A nanobody against an RNA recognition motif

The starting design was a 112-residue nanobody (VHH) that sat across helical and strand surfaces of its target, an RRM domain-containing protein from Protostomia, possibly represented here by a single domain. All structures were computed, and every verdict on binding was drawn from their predicted interfaces rather than measured. Residues are numbered sequentially along each chain, not by an antibody scheme.

Target: MILFLLGQSLGYGFVNYVRQEDALKAVSTLNGLRLQNKTIKVSFARPSSESIKGANLYVSGLPKSMSQPELENLFRPYGQIITSRILSDNITG

Starting design: EVQLVESGGGLVQAGGSLRLSCVASGISSGVNYMAWYRQPPGNERDWVATIINDREKYADSVKGRFTVSRDNAKNTLYLQMNSLEPEDTATYYCWDISNLIWGQGTLVTVSS

Predicted structure:
């Protein structure tokens, strides 16, 4: 059966933590982790404001099969997450 | 294809201990990138412990009581649960982080 789904993952996303120190632990532990034969990269995203109330991480190299809940599960051990999102190619959706 | 089968759950009195096992099949790299989650009745799945290579992390609610370990010769992940409390009642799942595969879960019931 041909899959009819739209909005396939682009393999990158963001995870925003409440505390910057938790984001630091996530980067130090998860950057370079291998997922389904891909190596992810985790780094601080460029802040969009002068205040860093939370810490926003940019994550790339994610398997296309990874869901947003799975992204959250991967990052959950390091602290409280404000938001997480996997970017998708949902131009048609 | 990777499959995970948890076992070792059951009914235990508060203060007791259980050891859960998660046997991985179809895996060639061992059980080096693994986690335990639990889903209490009527609640969402919540993180318990993670082991990535040599590093272990634990949720605050289980720190000092639970220990994750592994035996790569048997492709098995363990969760030793001591000093169990009724709040530990949940279905426990293992998660293979590298392969993004979940097990079917094993039920742990802690009675007062």
């Amino acid at each position: 059966m041909i899959l009819f789904l739209l909005g396939q993952s682009l393999g990158y996303g963001f995870v925003n933590y409440v505390r910057q120190e938790d984001a630091l632990k996530a980067v130090s532990t998860l950057n370079g982790l291998r997922l389904q034969n891909k190596t992810i990269k985790v780094s601080f995203a460029r802040p969009s404001s002068e205040s860093i109330k939370g810490a926003n991480l940019y994550v790339s190299g994610l398997p296309k099969s990874m869901s947003q809940p799975e992204l959250e599960n991967l990052f959950r051990p390091y602290g409280q997450i404000i938001t997480s999102r996997i970017l998708s190619d949902n131009i048609t959706g | 294809e990777v499959q995970l089968v948890e076992s070792g759950g059951g009914l235990v009195q508060a203060g007791g201990s259980l050891r859960l096992s998660c046997v991985a099949s179809g895996i060639s790299s061992g059980v080096n990138y693994m986690a335990w989650y639990r889903q209490p009745p009527g609640n969402e799945r919540d993180w318990v412990a993670t082991i990535i290579n040599d590093r272990e992390k634990y949720a605050d609610s289980v720190k000092g009581r639970f220990t994750v370990s592994r035996d790569n010769a048997k492709n098995t992940l363990y969760l030793q649960m001591n000093s169990l409390e009724p709040e530990d009642t949940a279905t426990y799942y293992c998660w293979d982080i590298s392969n993004l595969i979940w097990g079917q879960g094993t039920l742990v019931t802690v009675s007062s």

The binder's framework residues Tyr37 and Trp47, with Thr50 and Lys57 of CDR2, covered a helical patch formed by target Asn73, Arg76, Pro77 and Tyr78. Tyr33 of CDR1 rested on target Leu33. In CDR3, Trp95 lay against target Glu70, Asn73 and Leu74, while Ser98 and Leu100 reached target loop residue Gln36. Each variant was made from the running best and compared with it.

The first variant, p.Ile52Met with p.Ile97His, gave a predicted loss. Ile52 in CDR2 had grazed target Thr29, Leu30 and Tyr78, and Ile97 in CDR3 had grazed Leu33, Leu35 and Leu74. The variant had no reliable pose. A polar histidine may have suited those leucines poorly, but the two effects could not be separated.

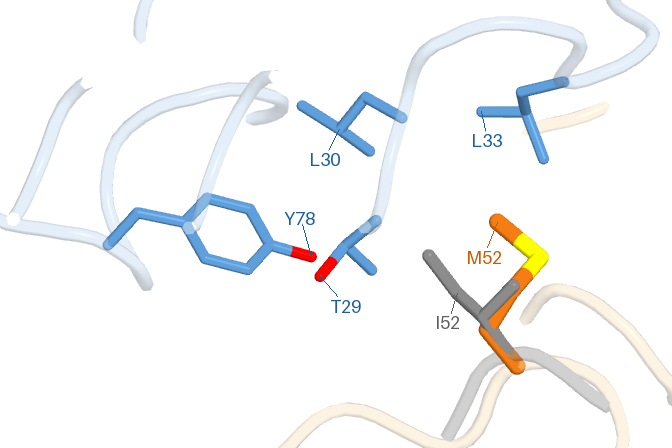
The p.Ile52Met change, laid onto the earlier pose, near target Thr29, Leu30, Leu33 and Tyr78 (old side chain gray, new orange, target blue). Here and below, any dashes link polar atoms that lie close in one sampled model; only those that persist from model to model count as bonds in the text.

Combining p.Ser98Leu and p.Asn99His in CDR3 was predicted to impair binding. Ser98 had formed a backbone-to-backbone hydrogen bond with target Gln36, which Asn99 only brushed. The new placement was uncertain, so the contacts offered no explanation.

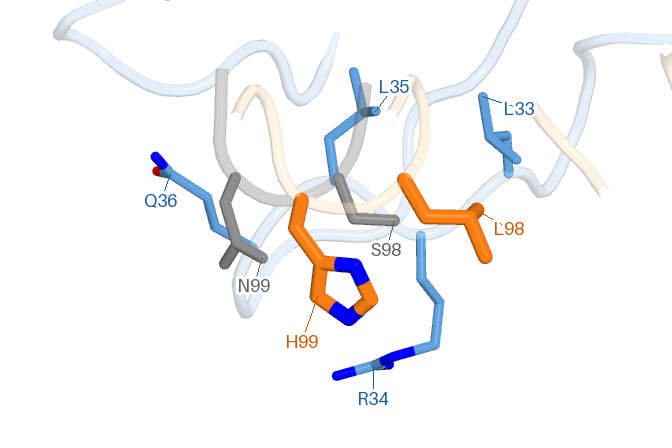
The p.Ser98Leu and p.Asn99His changes beside target Leu33, Arg34, Leu35 and Gln36.

In CDR2, p.Arg55Lys produced a predicted gain and became the running best. Both residues are positively charged and neither held a steady target contact, leaving the gain unexplained.

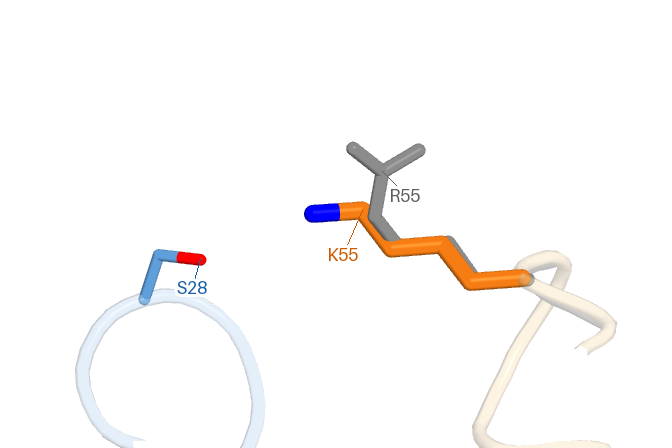
The p.Arg55Lys change near target Ser28.

The change p.Lys57Phe was predicted to improve binding and was kept. Lysine had packed against target Pro77 and Tyr78. Phenylalanine retained both and added Thr29, while binder Thr50 regained its contact with Pro77. An aromatic ring probably suited the proline and tyrosine rings better than a flexible, charged chain, and it was broad enough to bridge two helices.

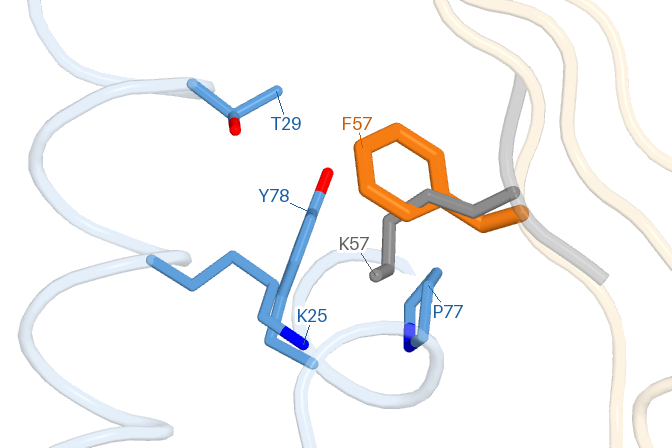
The p.Lys57Phe change with target Lys25, Thr29, Pro77 and Tyr78.

With p.Leu100His came a large predicted loss. Leucine had lain against target Gln36 and Met66, whereas the histidine variant could not be placed with confidence. This single change suggested that the methionine-lined patch preferred a nonpolar partner to a polar ring.

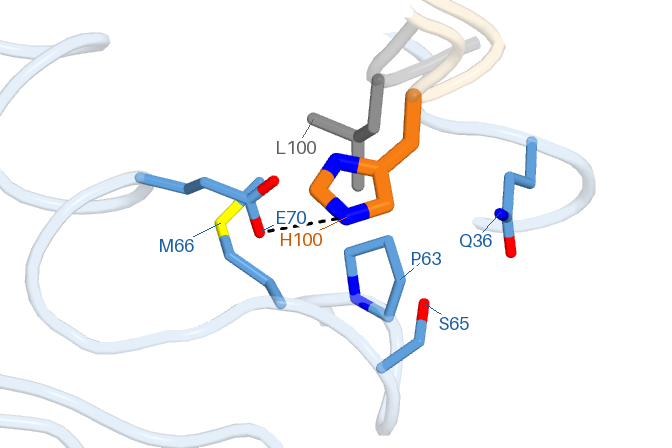
The p.Leu100His change with target Gln36, Pro63, Ser65, Met66 and Glu70.

Together, p.Tyr33Thr and p.Ile52Val yielded a predicted gain, and both were carried forward. Threonine preserved the contact with target Leu33, and valine settled against Thr29, which isoleucine had only skimmed. Smaller side chains may have allowed a closer approach, although neither change could be credited alone.

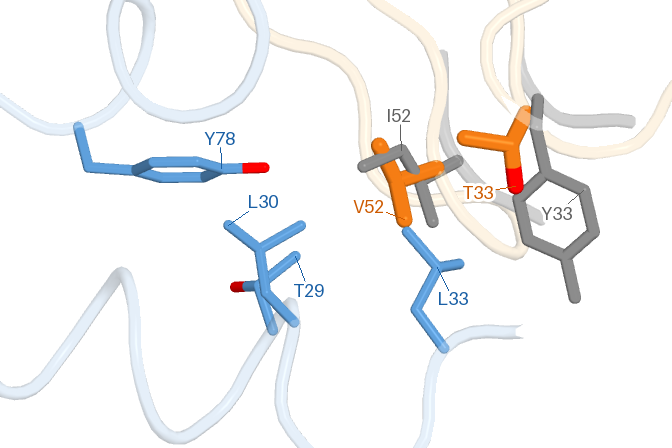
The p.Tyr33Thr and p.Ile52Val changes with target Thr29, Leu30, Leu33 and Tyr78.

Binding was predicted to be impaired by p.Lys55Tyr. Lysine by then lightly touched target Ser28 and Thr29, but tyrosine made no lasting contact. A flexible, positive side chain perhaps reached these hydroxyl-bearing residues more easily than a rigid ring.

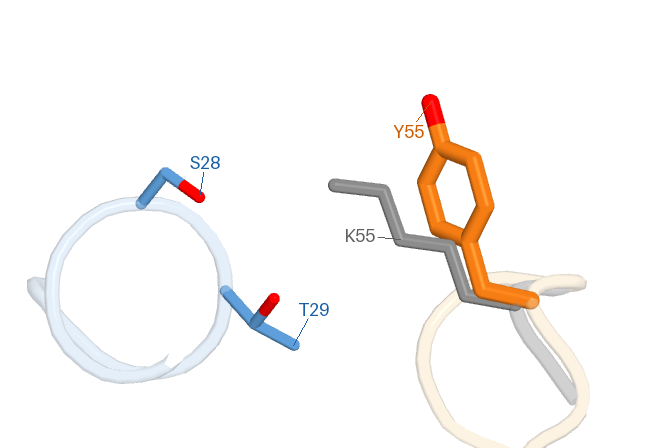
The p.Lys55Tyr change near target Ser28 and Thr29.

The CDR3 pair p.Trp95Asp and p.Leu100Tyr brought a large predicted loss. Trp95 had covered target Glu70, Asn73 and Leu74, and Leu100 had met Gln36, Pro63 and Met66. No dependable pose remained. Aspartate removed a broad packing surface and could have been repelled by Glu70, while tyrosine again put a polar ring at position 100. Either might have been responsible.

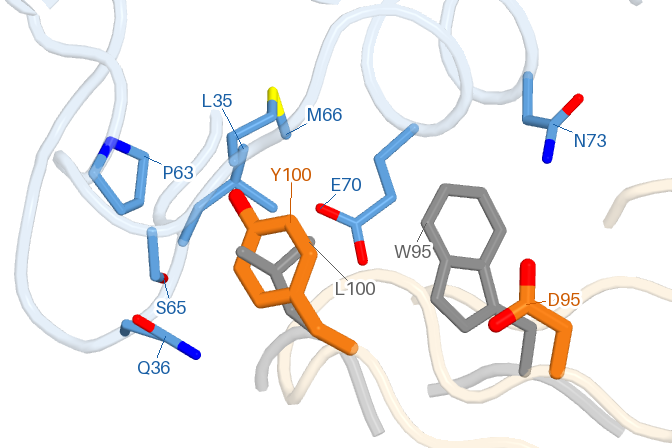
The p.Trp95Asp and p.Leu100Tyr changes with target Leu35, Gln36, Pro63, Met66, Glu70 and Asn73.

A variant carrying p.Val52Ala and p.Leu100Pro was predicted to impair binding severely. Val52 had packed against target Thr29 and Leu100 against Gln36, Pro63 and Met66, but the new pose was unreliable. Both changes trimmed nonpolar surface, and proline may also have distorted CDR3.

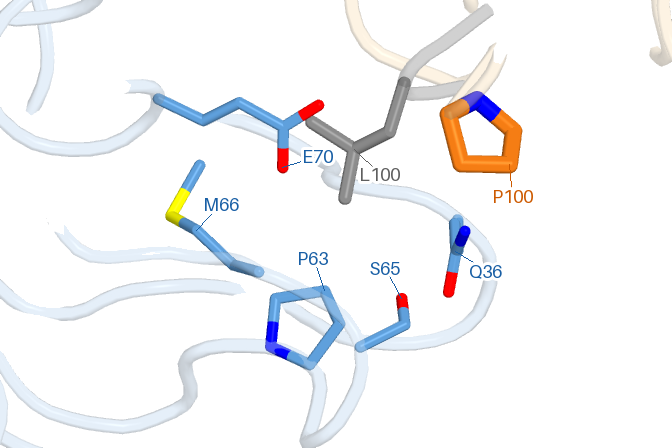
The p.Leu100Pro change, laid onto the earlier pose, with target Gln36, Pro63, Ser65, Met66 and Glu70.

The pairing of p.Glu56Ile with p.Asn99Ser gave a predicted gain and became the running best. Position 56 in CDR2 had no steady target contact before or after, and serine kept the backbone hydrogen bond that Asn99 now made to target Gln36. Binder Trp95 even lost touch with Glu70, and Leu100 with Pro63, so the contacts did not account for the gain.

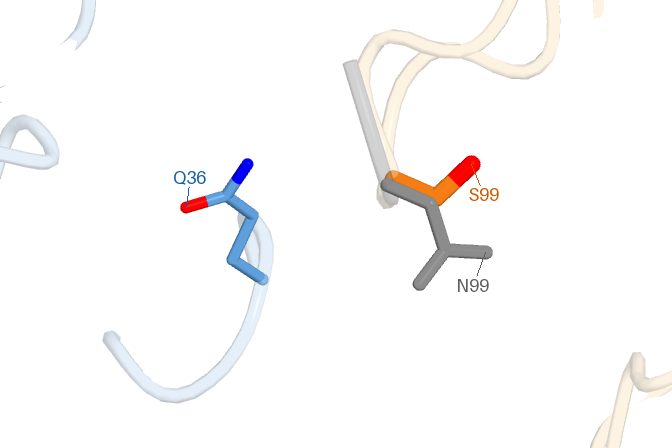
The p.Asn99Ser change beside target Gln36.

A predicted loss followed p.Phe57Leu with p.Ser98Asp. Leucine held target Pro77 and Tyr78 but no longer reached Thr29. Aspartate packed against target Leu35 and hydrogen-bonded with Gln36, while binder Ser99 lost its bond to that residue. New packing of binder Trp95 and Leu100 on Glu70, and of Ile97 on Leu74, evidently did not compensate. The result fitted a preference for the ring at 57 without proving it.

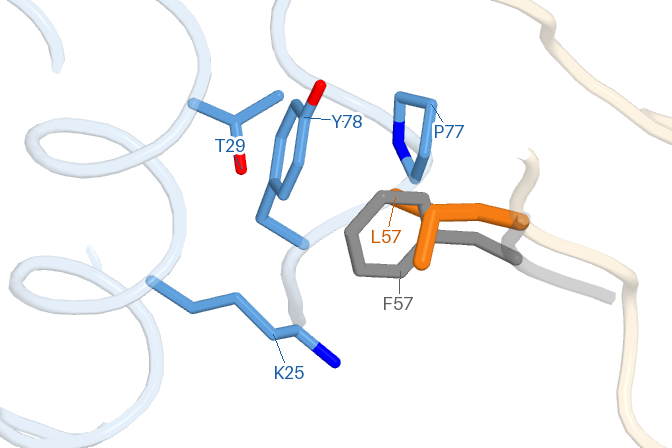
The p.Phe57Leu change with target Lys25, Thr29, Pro77 and Tyr78.

Introducing p.Lys55Arg and p.Ser98Arg left predicted binding about the same, and neither was kept. Lys55 had by now formed hydrogen bonds to the side chain and backbone of target Ser28 and packed against Thr29; arginine hydrogen-bonded to both residues. Arg98 added packing against target Arg34 and preserved the backbone bond with Gln36, a bond that needs no particular side chain.

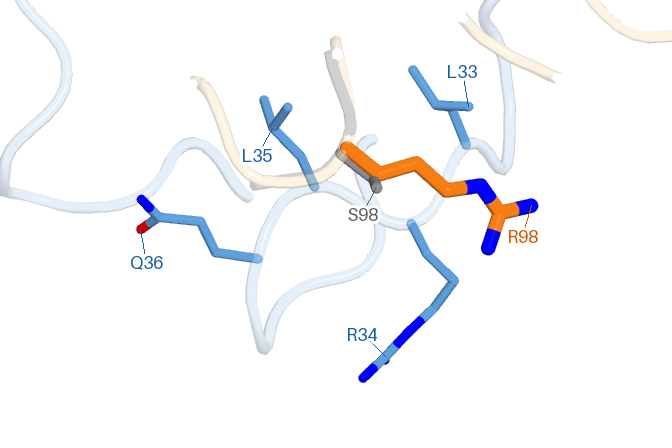
The p.Ser98Arg change with target Leu33, Arg34, Leu35 and Gln36.

Alone, p.Lys55Arg was also neutral in prediction, so lysine stayed. Arginine hydrogen-bonded to and packed against target Ser28 and Thr29, and binder Tyr37 gained a hydrogen bond to Asn73. Either long, positive donor seemed to serve here, so lysine's earlier advantage did not hold in every background.

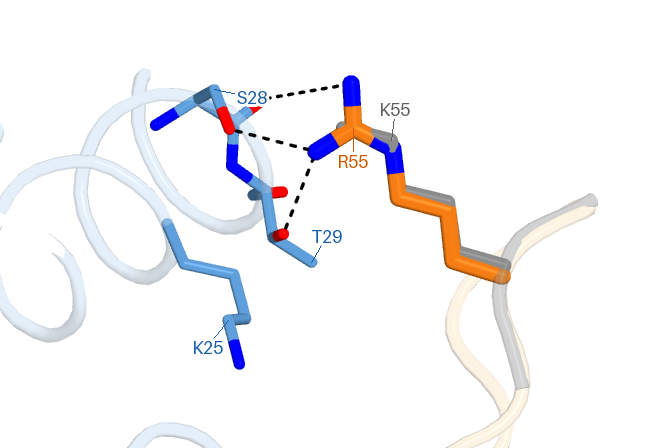
The p.Lys55Arg change with target Lys25, Ser28 and Thr29.

For p.Val52Lys with p.Ser98Ala, the result was a large predicted loss. Val52 had rested on target Thr29 and Ser98 had bonded to the Gln36 backbone, but the variant found no convincing pose. Since position 98 had tolerated arginine, a long, charged lysine in valine's place was the likelier cause, though it was not tested alone.

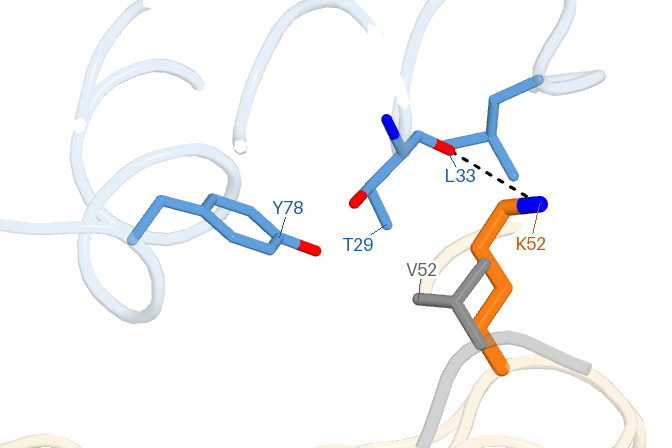
The p.Val52Lys change with target Thr29, Leu33 and Tyr78.

Predicted binding was essentially unchanged by p.Thr33Val, and threonine was retained. These similarly shaped residues both packed against target Leu33, suggesting that the hydroxyl mattered little.

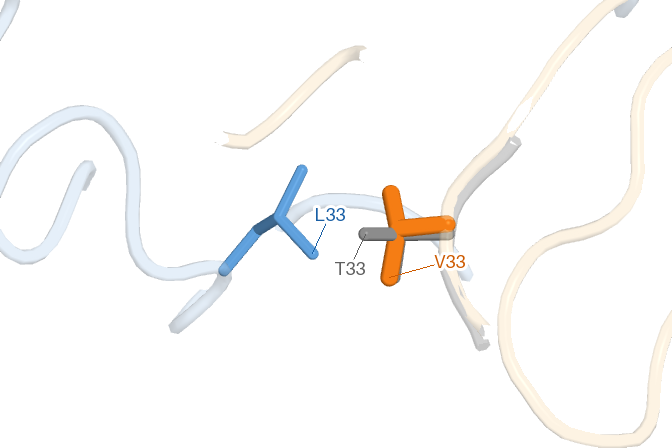
The p.Thr33Val change beside target Leu33.

The change p.Thr50Ile was predicted to impair binding greatly. Isoleucine touched target Pro77, as threonine had, but binder Phe57 lost its contact with that proline. The larger side chain probably crowded its neighbour away from their shared partner.

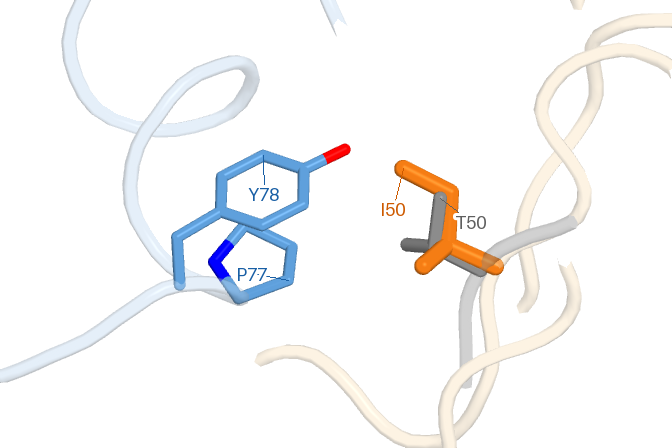
The p.Thr50Ile change with target Pro77 and Tyr78.

The best design overall carried p.Tyr33Thr, p.Ile52Val, p.Arg55Lys, p.Glu56Ile, p.Lys57Phe and p.Asn99Ser. It showed a large predicted gain over the start, with a confidently modelled interface.

Final design: EVQLVESGGGLVQAGGSLRLSCVASGISSGVNTMAWYRQPPGNERDWVATIVNDKIFYADSVKGRFTVSRDNAKNTLYLQMNSLEPEDTATYYCWDISSLIWGQGTLVTVSS

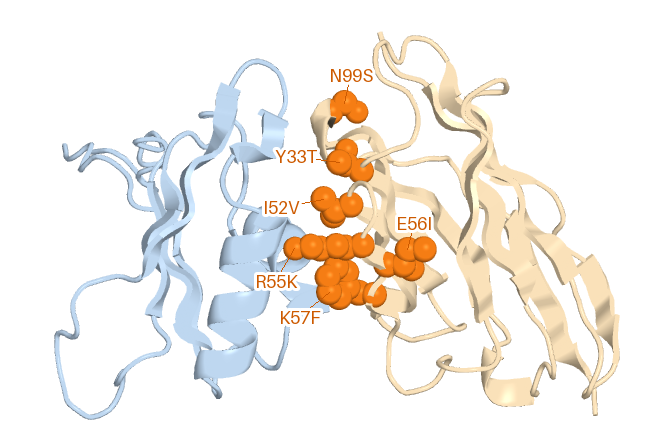
The final complex, with the target pale blue, the binder pale orange and side chains that differ from the start as orange spheres.

Against this target, the predictions favored an aromatic ring at binder position 57, spanning target Thr29, Pro77 and Tyr78, with a compact threonine beside it at 50. They favored small, branched residues at 33 and 52, facing target Leu33 and Thr29, and lysine or arginine at 55, facing Ser28 and Thr29. In CDR3, they favored keeping Trp95 on target Asn73 and Leu74, backbone hydrogen bonds from 98 and 99 to Gln36, and Leu100 on Leu35, Gln36 and Met66. The framework supplied contacts never tested by a change: Tyr37 on target Asn73, Trp47 on Arg76 and Pro77, and a salt bridge from Asp46 to Arg76. The clearest things to avoid, by prediction, were extra bulk at 50, tyrosine at 55 and histidine at 100, while paired changes also cautioned against replacing Trp95, Val52 or Leu100.